# Mutating a minibinder against beta-hydroxyacyl-ACP dehydratase

Target, a betaproteobacterial beta-hydroxyacyl-ACP dehydratase: MTRISFTFEADHPAFAGHFPGRPIVPGVQLLDRVEKIAEFECGPCELKVAKFLSPAGPGELLDLEYSVEDGLLSFEIRCGDRRIATGRFSSRTS

Starting binder, 71 residues: SNNYGGFIPIEIELEGSGEVIVRRVKNVVDYLIEHVPEEYKESLRKIKKEAKSAESARRAFRKAALYIGYV

Folding the sequences together gives this model.
Amino acid sequence: MTRISFTFEADHPAFAGHFPGRPIVPGVQLLDRVEKIAEFECGPCELKVAKFLSPAGPGELLDLEYSVEDGLLSFEIRCGDRRIATGRFSSRTS
Amino acid sequence: SNNYGGFIPIEIELEGSGEVIVRRVKNVVDYLIEHVPEEYKESLRKIKKEAKSAESARRAFRKAALYIGYV
Repeated sequence: MTRISFTFEADHPAFAGHFPGRPIVPGVQLLDRVEKIAEFECGPCELKVAKFLSPAGPGELLDLEYSVEDGLLSFEIRCGDRRIATGRFSSRTS
Repeated sequence: SNNYGGFIPIEIELEGSGEVIVRRVKNVVDYLIEHVPEEYKESLRKIKKEAKSAESARRAFRKAALYIGYV
């Protein structure tokens, strides 16, 4: 199990227009971050499962935990005890 | 819930036949259309129309993920 921490600061371009009065880290930004890790670990991959469980806001410390087994990357993103997103990427190579 | 309303959890499996993946993505987008403010519904309707194959449905889901978590 590998753990990586990251934060989207309030001035991050991802919040522009997303959403007025309610800045939320877009789910696609979370998936893109994990996908880059999955490509590094497993090569070309594709998203197989995604669950978005609660919102992540600007300035919040996000903890990504993931494991890799047989070309599968399983991940979970948390903010403290709050589950933000989970999912799985699979290597395209068979 | 807070002043911005509640978070709407979304989950999806993008495995199986292309038709299954297309159907699952369209169902998620329909659910989002039902719950987002009016100004976002047309964008989601356009995204739904893009989902016609396994590959285009996966791309459509990534676009729709922009709207997850809105009330």

The site comprised a target strand (Glu46 to Phe52), a helix (Gly27 to Glu35) and nearby loops. The binder paired its first strand with the target's and laid its third helix alongside. All structures and effects on binding were computational predictions, not measurements. Each candidate was compared with the parent sequence, the best design up to that point.

## L14K, E15Y and Y70N

Binder Leu14 lay against target Leu47 and Lys48, Glu15 paired with target Arg88, and Tyr70 touched target Phe19. Mutating all three was predicted to strongly disfavor binding. No reliable pose emerged; losing hydrophobic contact and a salt bridge together may have been responsible.

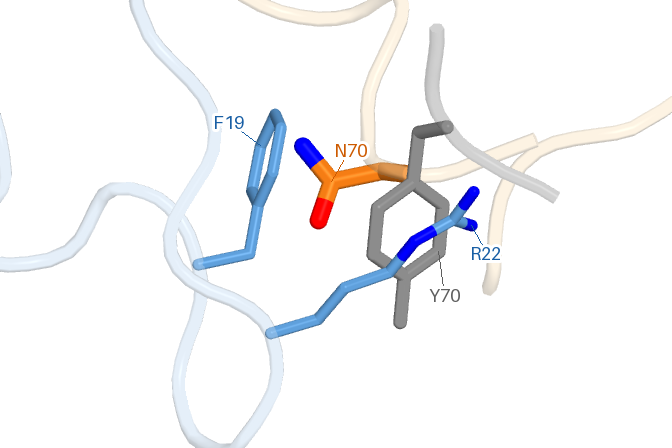
Y70N overlaid on the parent pose near target Phe19 and Arg22, with the old side chain gray, the new orange and target residues blue. In every panel, a dashed line is a polar contact in that particular model; some don't hold up in repeat predictions, and the text doesn't count them.

## E13D and R58K

Binder Glu13 grazed target Lys48 and Val49, while Arg58 bridged to target Glu46 near the like-charged Lys48. Where these mutations were made, predicted affinity climbed, and both were kept. Their own contacts were unchanged, but binder Ile12 gained packing with target Ala50, and Ala65 a backbone hydrogen bond with target Val28, suggesting closer seating.

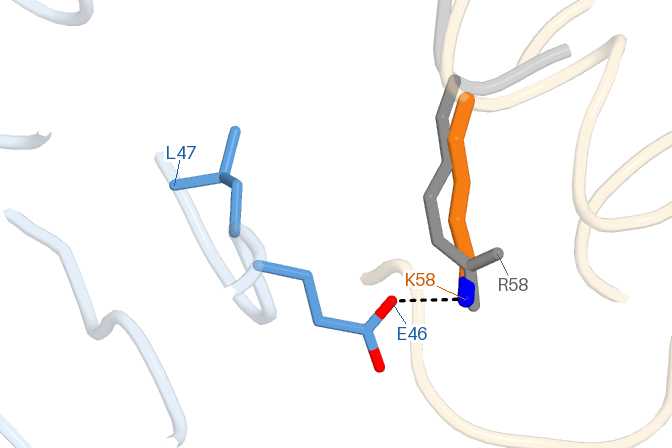
R58K beside target Glu46 and Leu47.

## R62M, Y67F and V71A

Binder Arg62 touched target Leu31 and formed salt bridges with Asp32 and Glu35. Tyr67 met target Phe19, and Val71 made a backbone hydrogen bond to target Arg22. With these mutations applied, modelled binding was reduced. Met62 retained only Leu31, and the other two contacts faded. The lost salt bridges were a plausible cause.

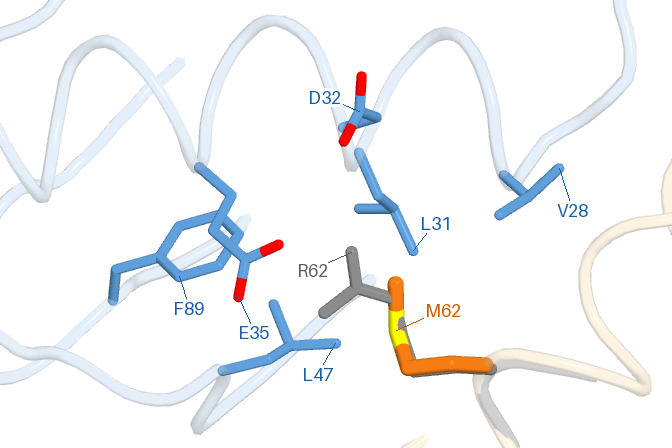
R62M near target Leu31, Asp32 and Glu35.

## K58R and L66E

Binder Lys58 paired with target Glu46, and Leu66 covered target His18, Pro26 and Val28. These mutations were predicted to weigh heavily against binding. Arg58 kept the salt bridge; Glu66 hydrogen-bonded to His18 but left Pro26 and Val28. Binder Ile12 also lost its Ala50 packing, so the cost could not be assigned to either mutation.

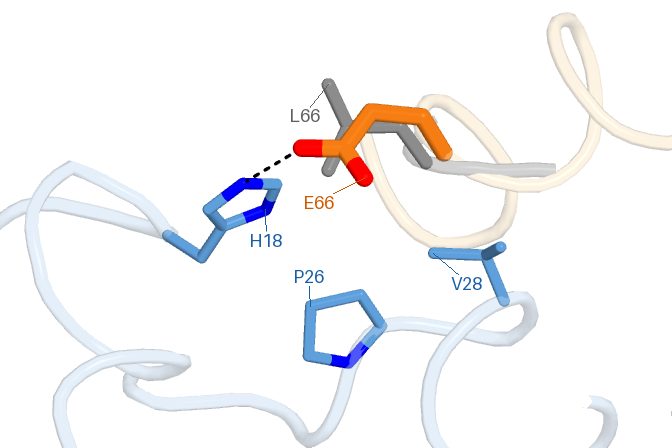
L66E beside target His18, Pro26 and Val28.

## I12V and L66W

Binder Ile12 met target Ala50 through backbone and side chain, while Leu66 covered the His18 patch. Computed affinity was roughly preserved, and the parent sequence stayed. Val12 kept only the backbone bond, whereas Trp66 additionally reached target Gly17 and Phe19, so a loss and a gain may have cancelled.

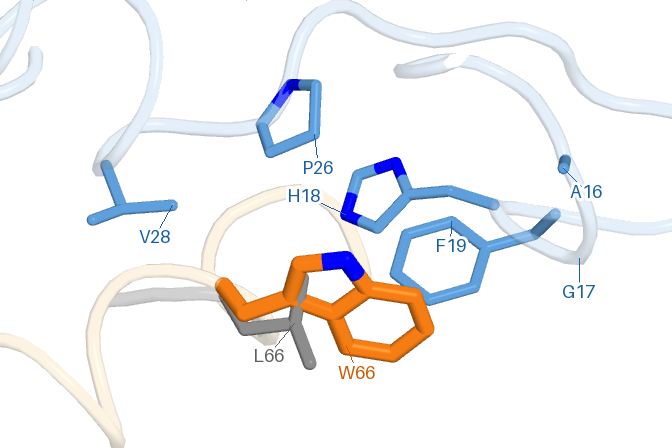
L66W among target Gly17, His18, Phe19, Pro26 and Val28.

## V20E, L66A and Y70V

Binder Val20 had no stable target contact, Leu66 covered the His18 patch, and Tyr70 touched target Phe19. With these applied, predicted binding was enhanced, and all three were carried forward. Glu20 stayed clear of the target, Ala66 made just a backbone hydrogen bond to His18, and Val70 still reached Phe19. The contacts did not explain the gain.

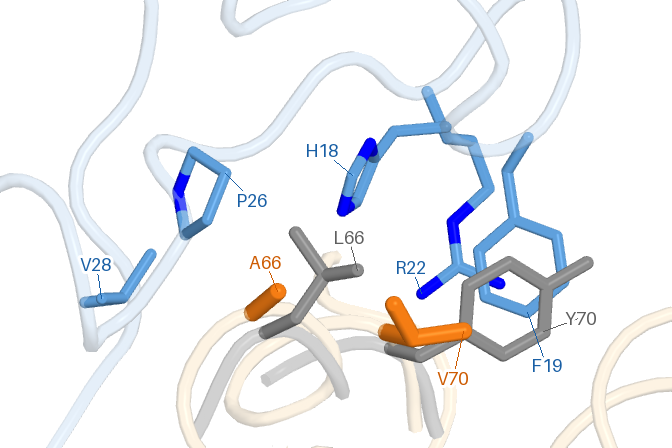
L66A and Y70V near target His18, Phe19, Pro26 and Val28.

## D13K and Y31K

Binder Asp13 skimmed target Lys48 and Val49, and Tyr31 made no lasting target contact. These mutations were predicted to favor binding and joined the parent sequence. Neither lysine added contacts, but binder Ile68 gained one with target Gly27, so the benefit was probably indirect.

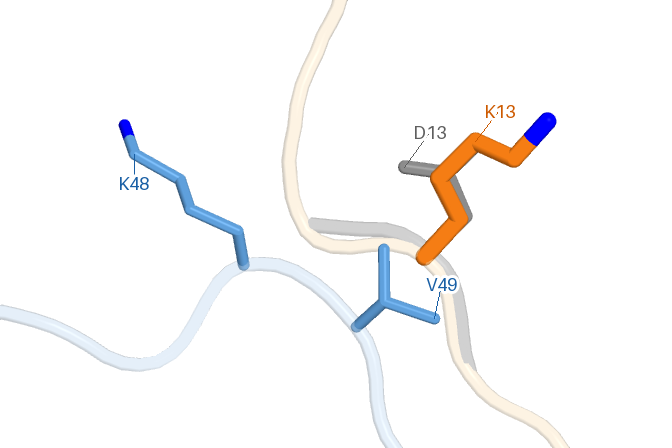
D13K beside target Lys48 and Val49.

## F7V, E11K and A66V

Binder Phe7 spanned target Phe52 to Pro55, Glu11 touched target Lys51, and Ala66 brushed target Pro26 and Val28. Here predicted affinity fell sharply. Val66 rested on Val28, but Val7 lost Phe52 and Leu53, and Lys11 put positive charge beside Lys51. Lost packing and repulsion could both have contributed.

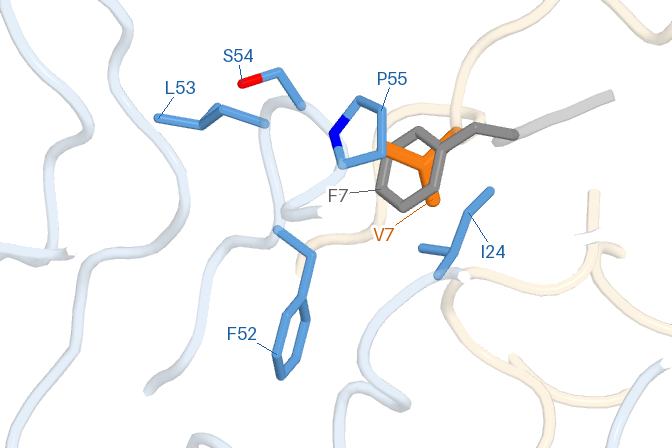
F7V near target Phe52, Leu53, Ser54 and Pro55.

## F7Y and R62N

Binder Phe7 covered target Phe52 to Pro55, and Arg62 engaged target Leu31, Asp32 and Glu35. With both replaced, computed binding was reduced. Tyr7 retained the ring's contacts, while the short, neutral Asn62 only grazed target Val28, making it the likelier cause.

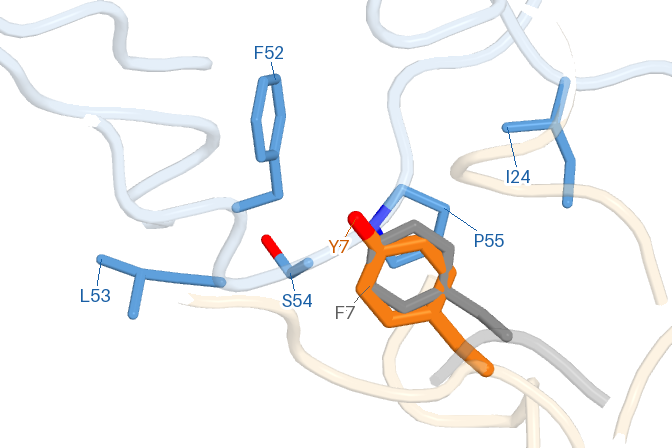
F7Y against target Phe52, Leu53, Ser54 and Pro55.

## N3Y and E15Q

Binder Asn3 touched target Arg22; Glu15 touched target Lys48 and paired with Arg88. These mutations had a roughly neutral predicted influence and were not kept. Tyr3 left the target and Gln15 retained only Lys48, suggesting that the Arg88 salt bridge was dispensable.

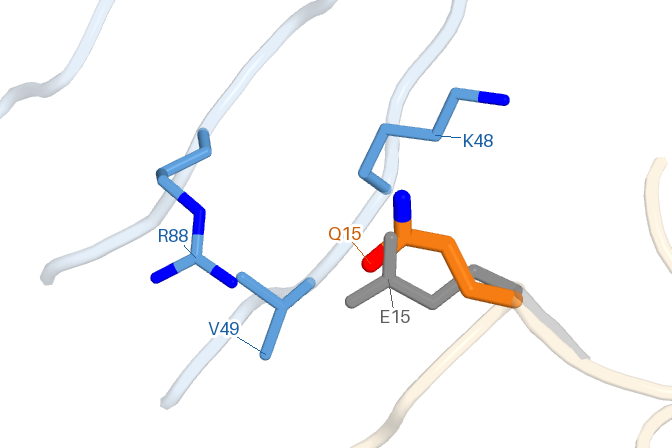
E15Q near target Lys48, Val49 and Arg88.

## I12Y and I68H

Binder Ile12 sat on target Ala50, and Ile68 on target Gly27 and Phe52, each also making a backbone hydrogen bond. Where both were replaced, modelled affinity plunged. The complex could not be placed reliably; more polar rings perhaps fitted poorly where aliphatic side chains had been.

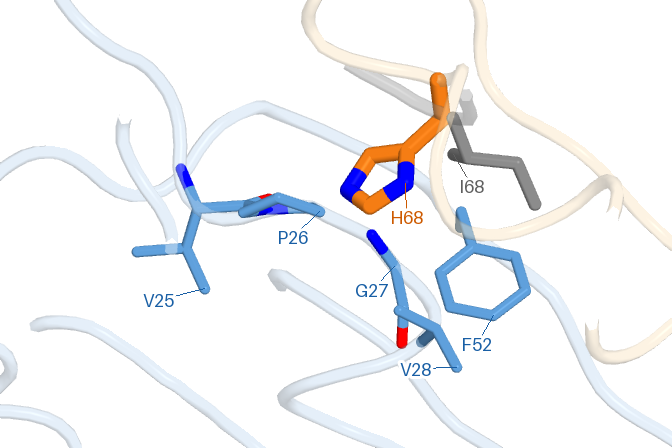
I68H overlaid on the parent pose near target Gly27 and Phe52.

## I10M and Y40F

Binder Ile10 met target Phe52 through backbone and side chain, and Tyr40 hydrogen-bonded to the target's Gly17 backbone. Predicted binding was about maintained, leaving the parent sequence unchanged. Met10, also hydrophobic, kept both interactions, and Phe40 traded the hydrogen bond for contact with target Phe19.

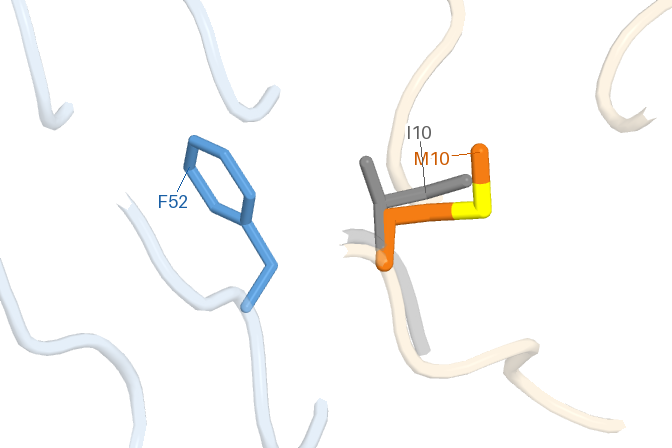
I10M against target Phe52.

## L14I, E55A and K58L

Binder Leu14 lay on target Leu47 and Lys48, while Glu55 and Lys58 sat near target Glu46, the lysine forming a salt bridge. The mutations were predicted to disfavor binding greatly. Ile14 kept its contacts, but Ala55 and Leu58 disengaged, and binder Ala65 lost target Val28. Losing the salt bridge may have let the helix shift.

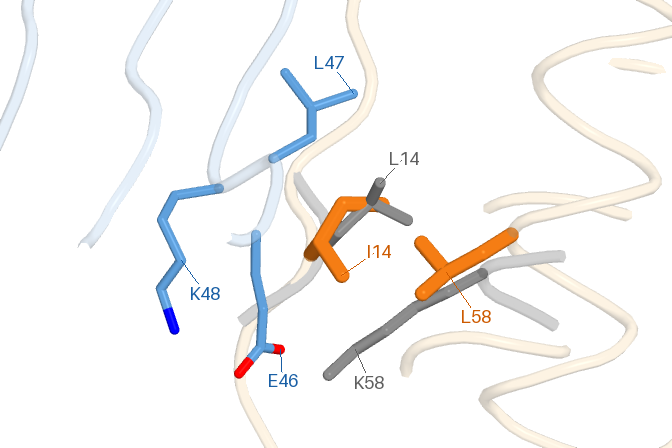
L14I and K58L near target Glu46, Leu47 and Lys48.

## I10R and E11R

Binder Ile10 and Glu11 rested on target Phe52 and Lys51, respectively. With two arginines there, computed affinity dropped steeply. No dependable pose was found. Positive charge probably suited neither the aromatic ring's hydrophobic patch nor the neighboring lysine.

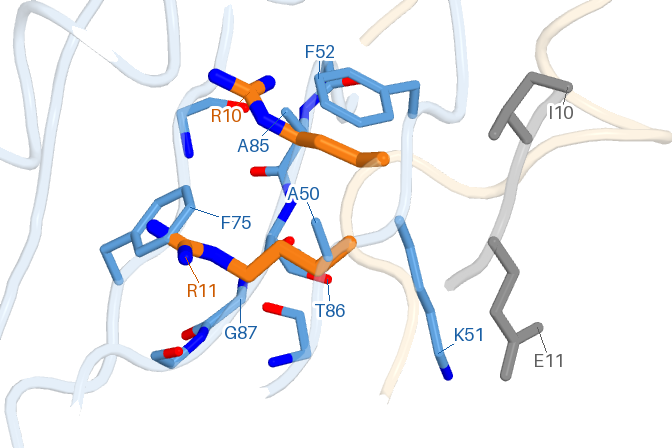
I10R and E11R overlaid on the parent pose near target Ala50, Lys51 and Phe52.

## L14F, A66E and V70Y

Binder Leu14 contacted target Leu47 and Lys48, Ala66 brushed target Pro26 and Val28, and Val70 touched target His18. Modelled binding was essentially maintained, and the parent sequence stood. Phe14 kept leucine's contacts, Glu66 hydrogen-bonded to His18, and Tyr70 met target Phe19. Glutamate at 66 was thus tolerable here, weakening the case against it in the K58R candidate.

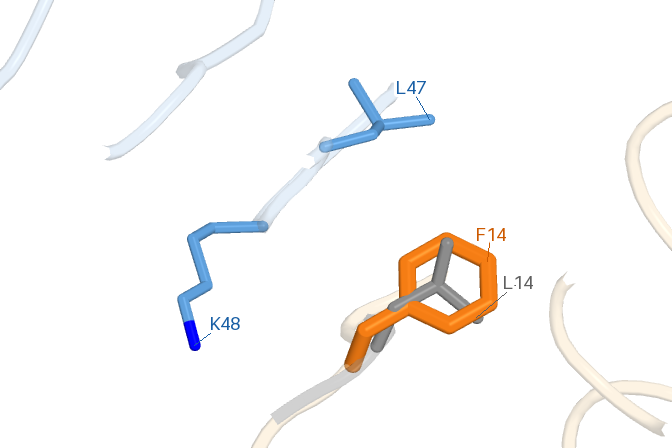
L14F against target Leu47 and Lys48.

## A66L and V70Y

Binder Ala66 lay lightly on target Pro26 and Val28, and Val70 on target His18. Restoring the starting residues was predicted to be about neutral and was not adopted. Leu66 regained His18, Pro26 and Val28, and Tyr70 regained Phe19. The extra packing apparently added little, and the earlier gain may have depended on V20E or on context.

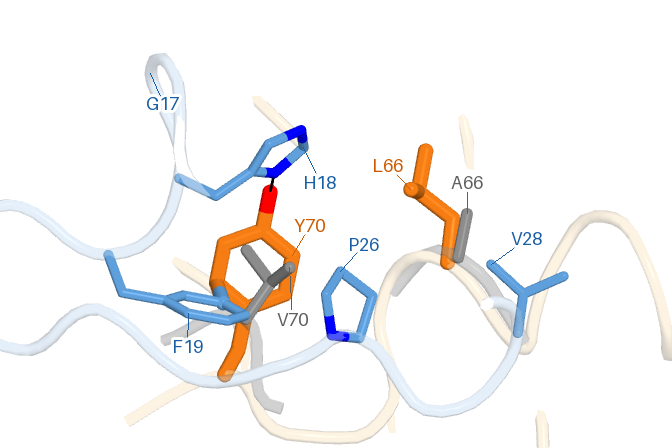
A66L and V70Y near target His18, Phe19, Pro26 and Val28.

## R62S and A65V

Binder Arg62 bridged to target Asp32 and Glu35, and Ala65 made backbone hydrogen bonds with target Gly27 and Val28. Where both were mutated, predicted affinity fell a long way. Ser62 lost the bridges. Val65 touched Gly27, Val28 and Phe52 but lost its hydrogen bonds, as did binder Ile68, suggesting that added bulk pushed the backbones apart.

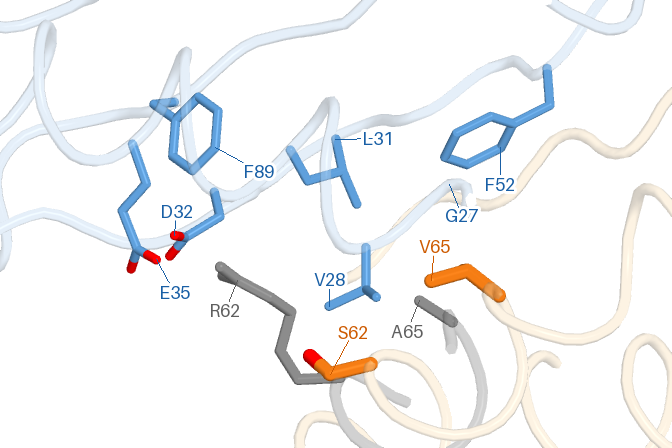
A65V and R62S near target Gly27, Val28, Asp32, Glu35 and Phe52.

## Y4R, L14A and V71L

Binder Tyr4 touched target Ile24 and Pro55, Leu14 covered target Leu47 and Lys48, and Val71 had no persistent contact. With these applied, computed binding was greatly reduced. Arg4 disengaged, Ala14 lost Leu47, and Leu71 stayed free. Two lost hydrophobic contacts offered a likely explanation.

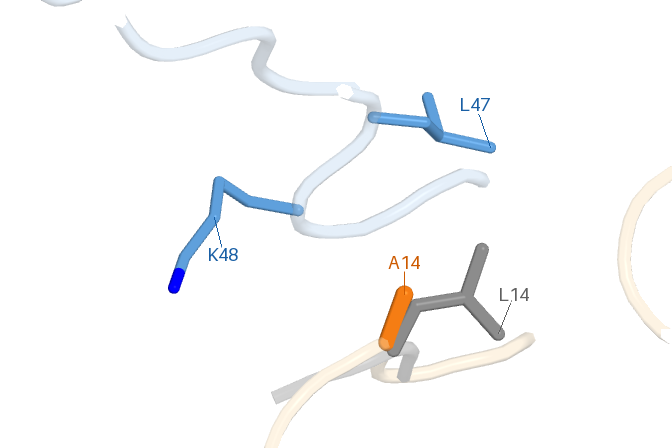
L14A beside target Leu47 and Lys48.

## I12R, R62V and V70L

Binder Ile12 sat on target Ala50, Arg62 paired with target Asp32 and Glu35, and Val70 touched target His18. These mutations were predicted to strongly disfavor binding. No trustworthy pose resulted, plausibly because charge entered a hydrophobic contact while the acidic pair lost its partner.

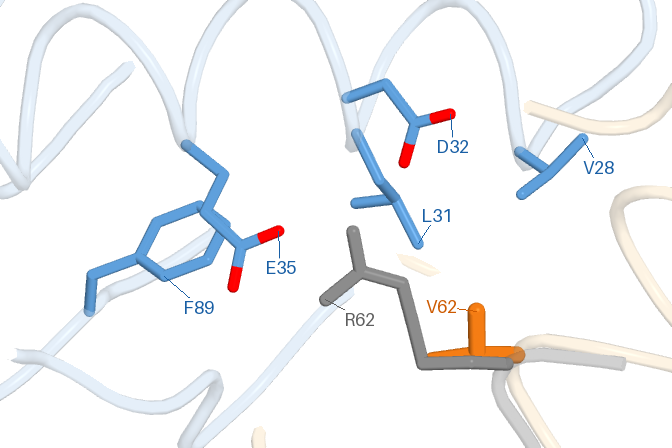
R62V overlaid on the parent pose near target Leu31, Asp32 and Glu35.

## The resulting design

The best design carried E13K, V20E, Y31K, R58K, L66A and Y70V. Its interface was confidently modelled, and its predicted binding was far better than the start's.

Final binder: SNNYGGFIPIEIKLEGSGEEIVRRVKNVVDKLIEHVPEEYKESLRKIKKEAKSAESAKRAFRKAAAYIGVV

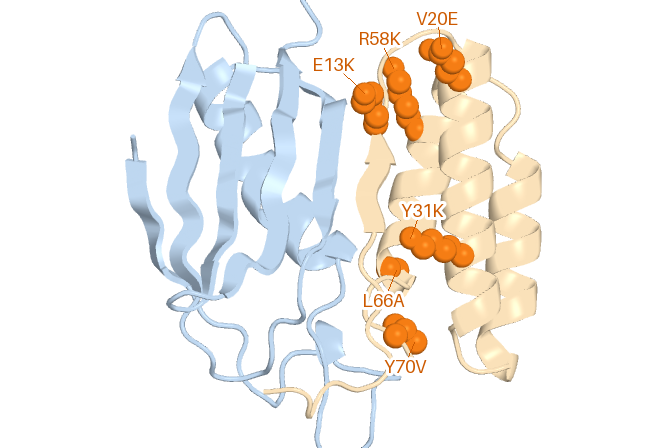
The final complex, target pale blue and binder pale orange, with side chains that differ from the start as orange spheres.

## What this target wants

The predictions favored a binder strand paired with the backbone of target Lys48, Ala50 and Phe52, supported by hydrophobic side chains: isoleucine or methionine at binder position 10, isoleucine or valine at 12, and leucine or phenylalanine at 14. They also favored an aromatic ring at 7 over target Phe52 to Pro55, and retaining Tyr4 and Ile68.

On the binder's helix, they favored Arg62 facing target Asp32 and Glu35, Lys58 facing target Glu46, and a small Ala65 against target Gly27 and Val28. Binder positions 15, 40, 66 and 70 appeared more permissive.

Candidates fared poorly in the predictions when they placed positive charge at binder positions 10, 11, 12 or 14, cut 7 to valine or 14 to alanine, enlarged 65, or removed the charge at 58 or 62. Every mutation was tested alongside others, so these individual preferences remained inferences.